# Fitting a minibinder to an archaeal DHHA1 domain

A phenylalanine lies on a strand of the target, beside a glycine-rich stretch, offering a flat ring to pack against. The target is a DHHA1 domain protein from Euryarchaeota, and the binder is an 82-residue helical minibinder. All structures and binding outcomes here are predictions, with no measurements behind them.

Target sequence: MLAHHRSVIRGLLQYILETGVTELSHLQYIHTGDRFPDTIVGIGAGMALSKLNWKKPIMVLAAMVDEPDVTKVSMRTNEWALARGVDLQGALVEASAAVGGAGGGHRIAAGAFIPHDTEEEFIDGINRILTRQFASADTDNS

Starting binder: QNLRNLTREEALRYLRRLYEEAIRFVEENGGDERLEELIEDYYEEYKEFIEEFDDPEDYISILNDFMMDLLYAIRRWLKRRQ

Predicted structure:
């Protein structure tokens, strides 16, 4: 069992690195479809971040096999971004609510469940919120 | 931030606490054998993740993902009953 999880998580990490993420101004994202179990995408996102542009929060979107009308979202960041005002919990709660979903978590690691076909609007929403978060931190720190 | 020094033992205790609270909630709200089986399956899978990893940041991520999966499953169950 434990060896199976490591193998699947390694496969997810390899897939992310080989496929490449889409970068926006303040986040990078990839949709893995139903290629991997949805329970490991958060762990995989965290592992992938350090091997990518680690200054941008990463978002992994995944299909849920038992829930075809819902997309699972996992986001990860790091202490560097937190020090600069990033709050993933706040971003995910706000952006998910705007598309009829739900989000939660912590400032450094958070998730959401959003309706299928709302991904583009949701992603743009997160990017706008993160832009605002970084801008506010610059004002407070300057 | 407050959980960044979490030990494996502490992470397993938090995981168990979340699991027990979720089961208690479902049972207090009428119970559902299939939902309780799903929650138990999540618990066992995330427990295996905590046993496999050594980094406190991974424990925080695992606990967060477990809680989100539980909350979503319960929320969907409550919605279907209305």
């Amino acid at each position: 069992m434990l060896a199976h999880h490591r193998s699947v998580i390694r496969g997810l990490l390899q897939y992310i690195l080989e496929t490449g993420v889409t970068e926006l101004s303040h986040l990078q994202y990839i949709h893995t479809g139903d290629r991997f179990p949805d329970t490991i995408v958060g762990i995989g996102a965290g592992m992938a971040l350090s091997k990518l542009n680690w200054k941008k929060p990463i978002m992994v979107l995944a299909a849920m096999v038992d829930e075809p009308d819902v997309t699972k979202v996992s986001m990860r960041t790091n202490e560097w971004a937190l020090a600069r005002g990033v709050d993933l919990q706040g971003a995910l709660v706000e952006a998910s609510a705007a598309v009829g979903g739900a989000g939660g978590g912590h400032r450094i690691a958070a998730g959401a469940f959003i309706p299928h076909d709302t991904e583009e609007e949701f992603i743009d929403g997160i990017n706008r919120i993160l832009t605002r978060q970084f801008a506010s931190a610059d004002t407070d720190n300057s | 931030q407050n959980l960044r020094n979490l030990t494996r033992e502490e992470a397993l205790r938090y995981l168990r606490r979340l699991y027990e609270e979720a089961i208690r909630f479902v049972e207090e709200n009428g119970g559902d054998e299939r939902l309780e089986e799903l929650i138990e399956d999540y618990y066992e899978e995330y427990k295996e993740f905590i046993e496999e990893f050594d980094d406190p940041e991974d424990y925080i991520s695992i606990l967060n993902d477990f809680m989100m999966d539980l909350l979503y499953a319960i929320r969907r169950w409550l919605k279907r009953r209305q």

Each trial makes one or more replacements in the incumbent, the best design so far, and is compared with it.

## The third helix and the target's strands

Problem: Binder Asp69 forms a salt bridge with target Lys72 but sits near the like charge of target Asp38. What does Asp69Leu do?

Solution: It comes out far behind in the prediction. Leucine reaches target Phe113, but the bridge is gone, and binder Asp65 switches from target Arg76 to Lys72. The charge pair probably outweighs the nearby repulsion.

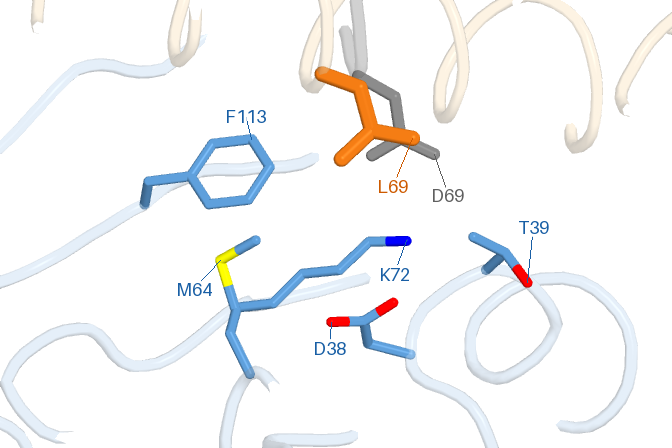
Asp69Leu near target Asp38, Lys72 and Phe113, with the old side chain gray, the new one orange and target residues blue. Dashes in these pictures mark polar contacts in a single prediction; some don't hold up in repeat predictions, and the text doesn't count them.

Problem: Binder Tyr72 rests against target Met64, Val70 and Phe113. How does Tyr72Leu fare?

Solution: The design is much less likely to bind, by the model. It has no reliable pose to inspect, but a branched side chain may be a poor substitute for a flat ring.

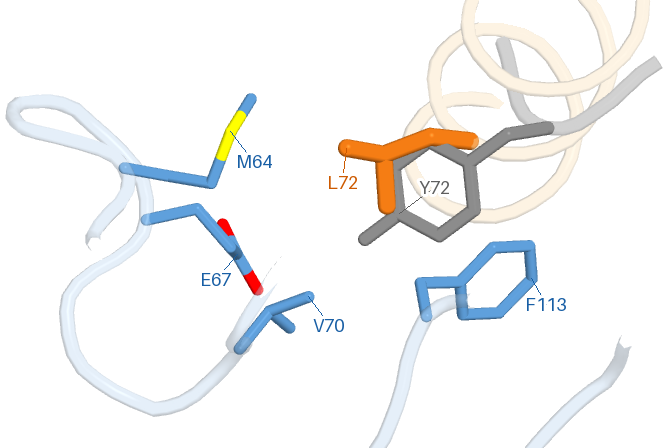
Tyr72Leu with target Met64, Glu67, Val70 and Phe113.

## Loops and helices around the site

Problem: Binder Phe53, in a loop, contacts target Ile9, Ile43 and Met47, while binder Arg76 pairs with target Glu67. What about Phe53Met + Arg76Lys?

Solution: The pair is computed to be favorable and becomes the incumbent. Lysine keeps the salt bridge, methionine retains only Met47, and binder Tyr72 leaves target Val70. These contacts do not explain the gain, and neither replacement can be credited alone.

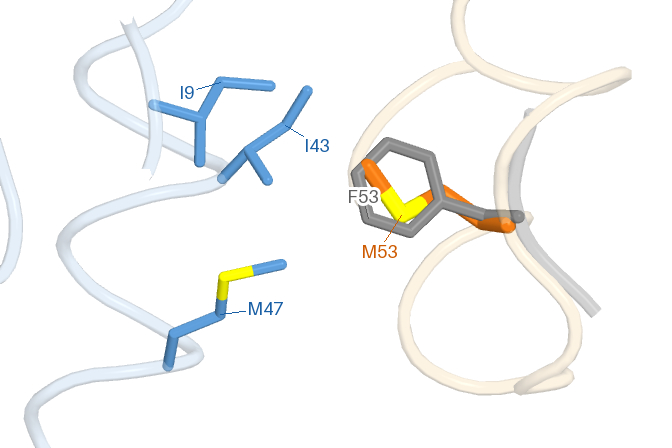
Phe53Met with target Ile9, Ile43 and Met47.

Problem: Binder Leu3 grazes target His106, and binder Arg4 forms a salt bridge with target Glu79. Does Leu3Val + Arg4His matter?

Solution: The prediction is about level, so the incumbent stays. Valine makes no lasting contact and histidine only brushes Glu79, suggesting that this loop contributes little.

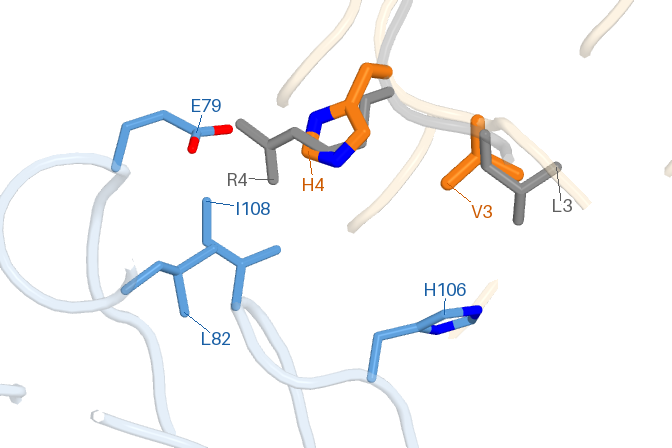
Leu3Val + Arg4His with target Glu79, Leu82, His106 and Ile108.

Problem: Binder Ser61 hydrogen-bonds to target Arg76. What follows from Ser61Tyr?

Solution: It comes out behind in the prediction. The ring lies against target Arg76 and Ala109, but the hydrogen bond disappears. A small polar group probably fits this spot better.

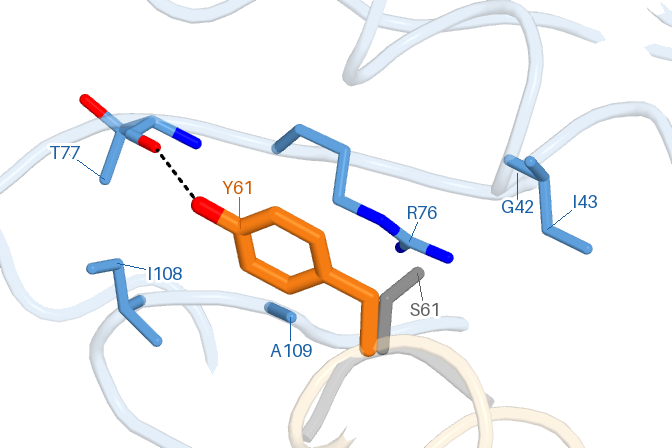
Ser61Tyr with target Gly42, Ile43, Arg76 and Ala109.

Problem: Binder Ile60 just reaches target Ile108, and binder Ile62 leans on target Ile43. How does Ile60Val + Ile62Met compare?

Solution: By the model, binding is less likely. Valine has no persistent partner, while methionine still meets Ile43. A more flexible side chain might pack less firmly there, but the two effects cannot be separated.

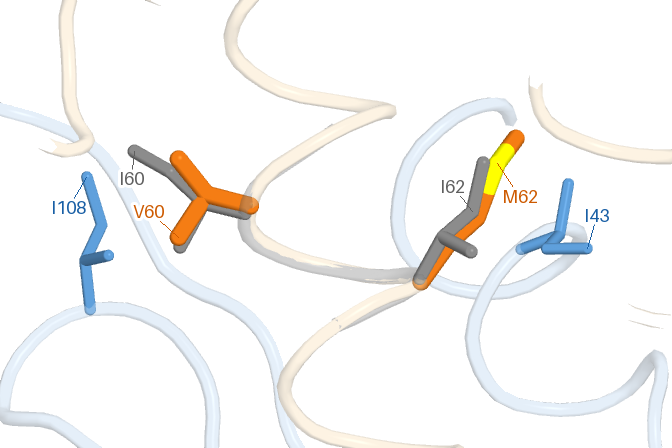
Ile60Val + Ile62Met with target Ile43 and Ile108.

## Around target Glu67

Problem: Binder Tyr72 now touches target Met64 and Phe113. What happens with Tyr72His?

Solution: Histidine comes out ahead in the prediction and is carried forward. It hydrogen-bonds to target Glu67 and packs against that residue, Val70 and Phe113, while binder Arg75 reaches target Ala102. A compact polar ring seems well suited to a hydrophobic patch with an acidic edge.

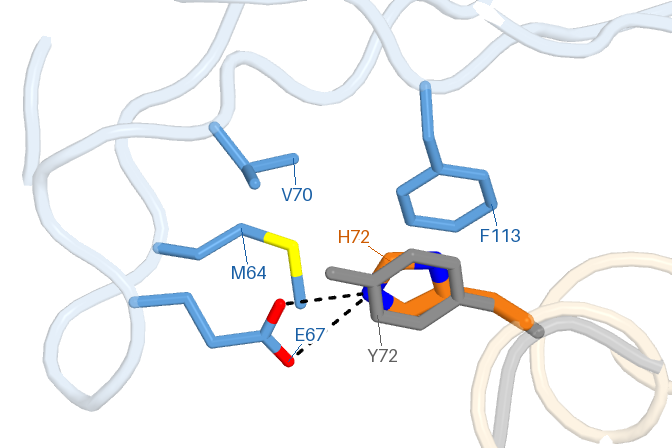
Tyr72His with target Met64, Glu67, Val70 and Phe113.

Problem: Binder Lys76 lies against target Glu67 in a salt bridge. What is the effect of Lys76Tyr?

Solution: The replacement is computed to be unfavorable. Tyrosine still touches Glu67 but cannot pair with its charge as lysine and arginine do, which is the likely cost.

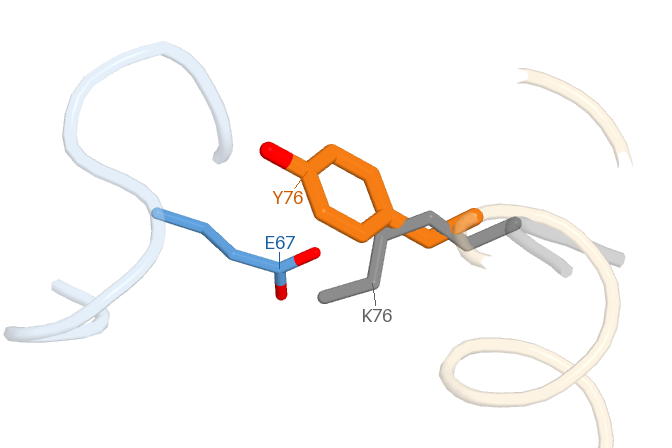
Lys76Tyr with target Glu67.

## Near target Ile108 and Thr39

Problem: Binder Ile60 has no consistent target contact in the incumbent. What does Ile60Lys change?

Solution: Predicted binding is essentially unchanged, and isoleucine stays. Lysine finds no steady partner either. This tolerance hints that Ile62Met caused the earlier paired loss, though valine at 60 is never tested alone.

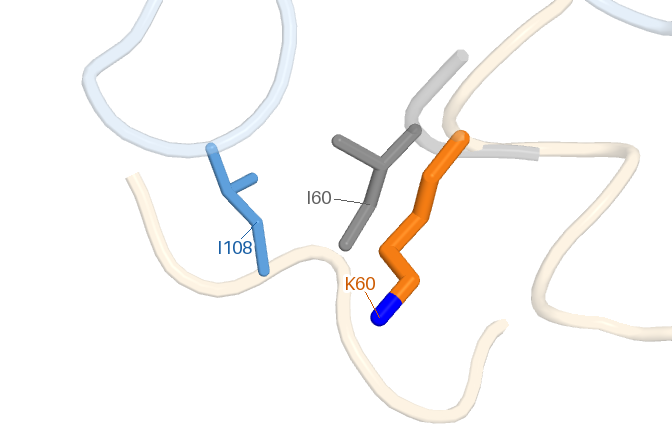
Ile60Lys with target Ile108.

Problem: Binder Glu45 touches target Thr39 and hydrogen-bonds to it. How does Glu45Gln do?

Solution: The model sees a near tie, leaving the incumbent in place. Glutamine preserves both interactions, so the negative charge appears dispensable.

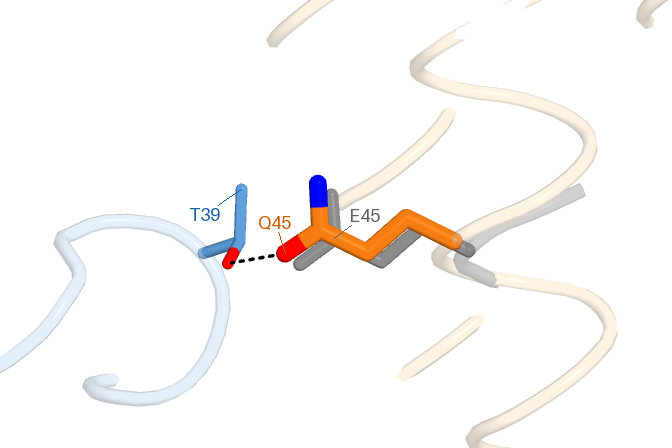
Glu45Gln with target Thr39.

## The Phe113 and Ile43 patches

Problem: Binder His72 hydrogen-bonds to target Glu67 and sits against target Val70 and Phe113. Where does His72Lys land?

Solution: Far behind, in the prediction. Lysine forms a salt bridge with Glu67 and touches target Met64 and Phe113, but loses Val70. A charge pair apparently cannot make up for the ring, perhaps because a flexible chain fills the space poorly.

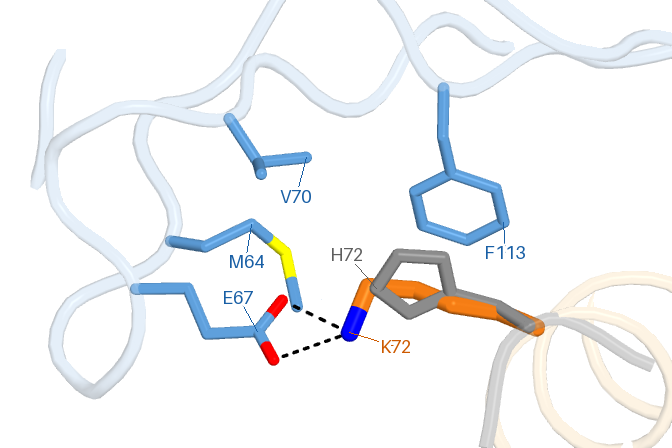
His72Lys with target Met64, Glu67, Val70 and Phe113.

Problem: Binder Phe49, on the second helix, nestles among target His5, Thr39, Ile40 and Ile43. What does Phe49His bring?

Solution: The design is less likely to bind, by the model. Histidine keeps the other partners but loses Ile40. This largely hydrophobic patch probably prefers a larger, nonpolar ring.

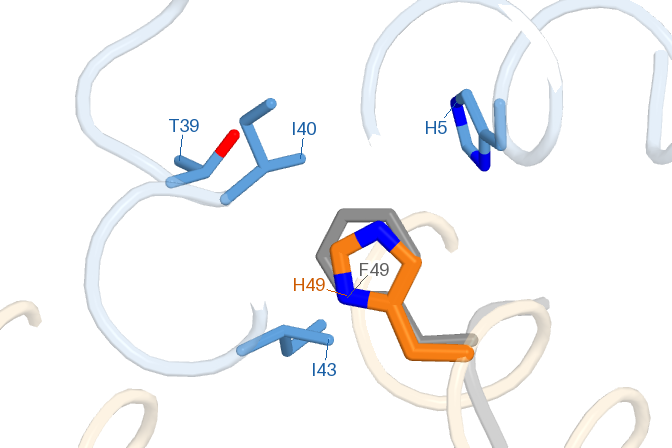
Phe49His with target His5, Thr39, Ile40 and Ile43.

Problem: Binder Phe49 occupies that same patch, and binder Asp58 skims target Ile43 and Met47. How does Phe49Pro + Asp58Glu turn out?

Solution: The combination is computed to be unfavorable. Glutamate gains a salt bridge with target Arg76, but proline holds only Ile43. Lost packing and a disturbed helix are plausible causes, although neither replacement is isolated.

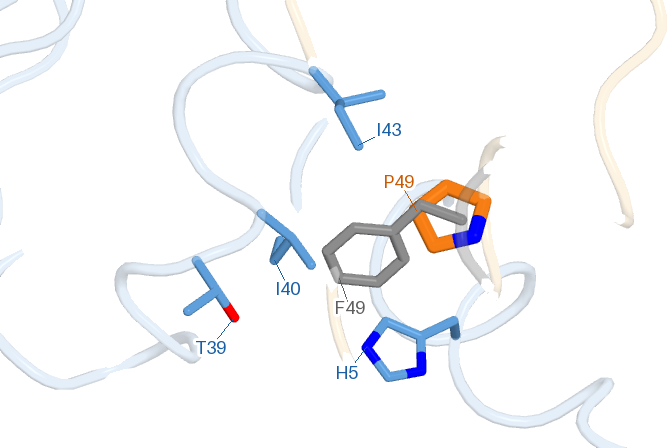
Phe49Pro with target His5, Thr39, Ile40 and Ile43.

Problem: Binder His72 spans target Glu67, Val70 and Phe113. What comes of His72Ala?

Solution: Binding becomes much less likely, by the model. Alanine touches only Phe113. Together with leucine and lysine, it suggests that this position needs a ring.

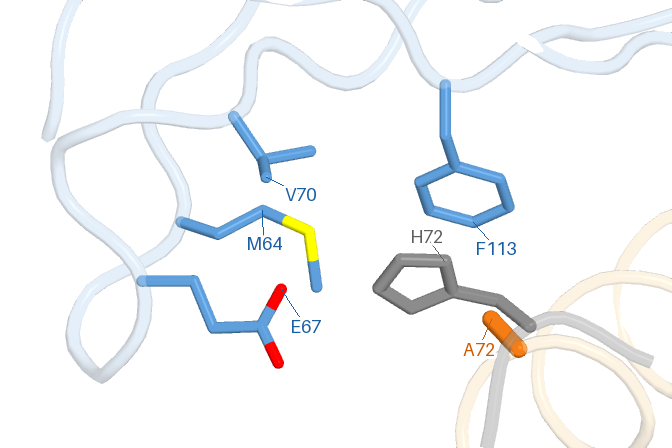
His72Ala with target Met64, Glu67, Val70 and Phe113.

Problem: Binder Phe49 covers target His5, Thr39, Ile40 and Ile43, while binder Glu51 lightly touches target Leu2. What about Phe49Asp + Glu51Ala?

Solution: This pair is computed to be strongly unfavorable. Aspartate hydrogen-bonds to His5 and still meets Ile43 but gives up Thr39 and Ile40, and alanine has no stable contact. Placing a charge against hydrophobic surface is the likelier problem, though Glu51Ala may contribute.

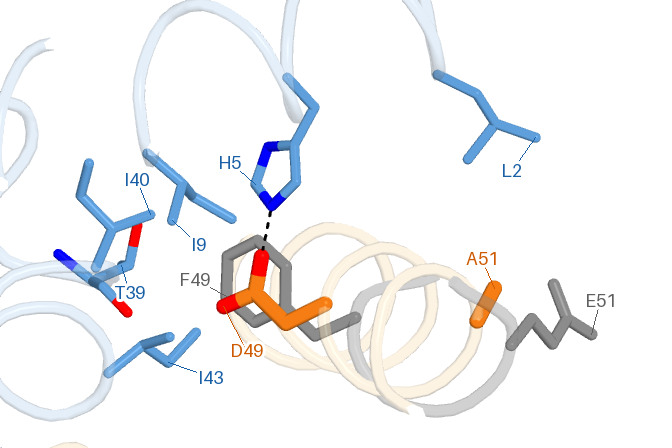
Phe49Asp + Glu51Ala with target Leu2, His5, Thr39, Ile40 and Ile43.

## Beside the target's glycines

Problem: Binder Ser61 still makes its hydrogen bond to target Arg76. How does Ser61Trp compare?

Solution: Tryptophan comes out behind in the prediction. It contacts target Gly46, Arg76 and Ala109 without the hydrogen bond. As with tyrosine, added bulk seems a poor trade for serine's close polar fit.

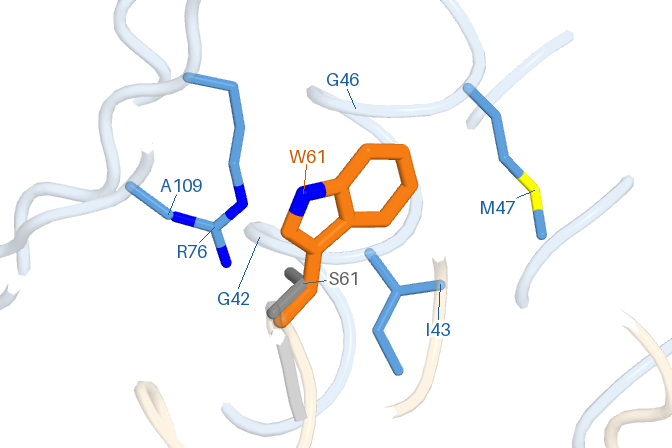
Ser61Trp with target Gly42, Gly46, Arg76 and Ala109.

Problem: Binder Met68 stretches over target Gly103, Gly104, Gly111 and Phe113. What does Met68Val do?

Solution: Valine comes out ahead in the prediction and joins the incumbent. It leaves Gly103 and Gly104, keeps Gly111 and Phe113, and adds target Lys72 and Ala112. Elsewhere, binder Tyr46 gains a hydrogen bond to target Lys72, while binder Glu48 and Glu52 lose theirs to the target's first helix. The shorter side chain may let the binder settle closer to the strands.

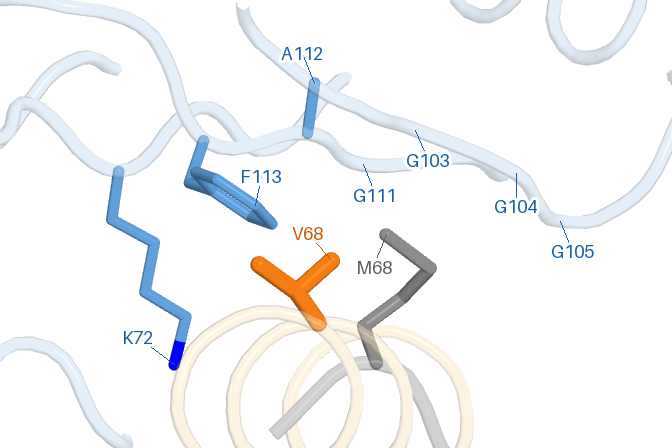
Met68Val with target Lys72, Gly103, Gly104, Gly111, Ala112 and Phe113.

## The whole interface

The best design carries Phe53Met + Met68Val + Tyr72His + Arg76Lys. It comes out far ahead of the start in the prediction, with a confidently modelled interface.

Final binder: QNLRNLTREEALRYLRRLYEEAIRFVEENGGDERLEELIEDYYEEYKEFIEEMDDPEDYISILNDFMVDLLHAIRKWLKRRQ

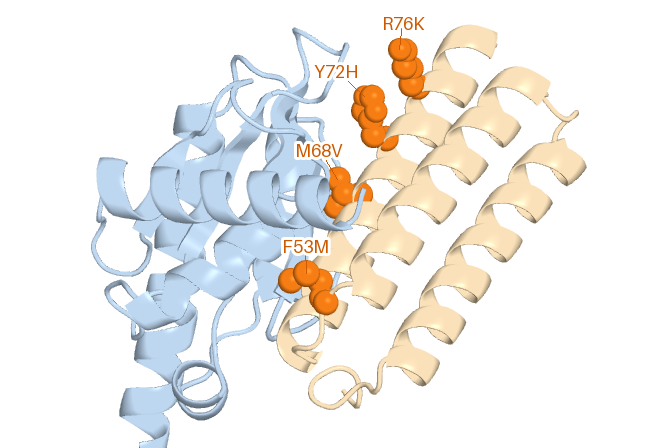
The final complex, with the target pale blue, the binder pale orange and side chains that differ from the start as orange spheres.

The predictions favor a binder anchored on two patches. At target Phe113, they favor a compact hydrophobic side chain, valine, at binder position 68 and a ring at 72. Histidine is the best ring tried there, although its hydrogen bond to target Glu67 is absent from the final model. At target Ile40 and Ile43, they favor a large nonpolar ring at binder position 49 and, more tentatively, isoleucine at 62.

Around these anchors, the model prefers an acid at binder position 69 for target Lys72, a positive charge at 76 for target Glu67, and a small hydrogen-bonding side chain at 61 for target Arg76. Binder positions 3, 4, 45 and 60 tolerate the neutral-scoring replacements described above, with little predicted change.

The predictions argue against leucine, lysine or alanine at binder position 72, polar residues or proline at 49, bulky rings at 61, and trading the salt bridges at 69 and 76 for packing alone.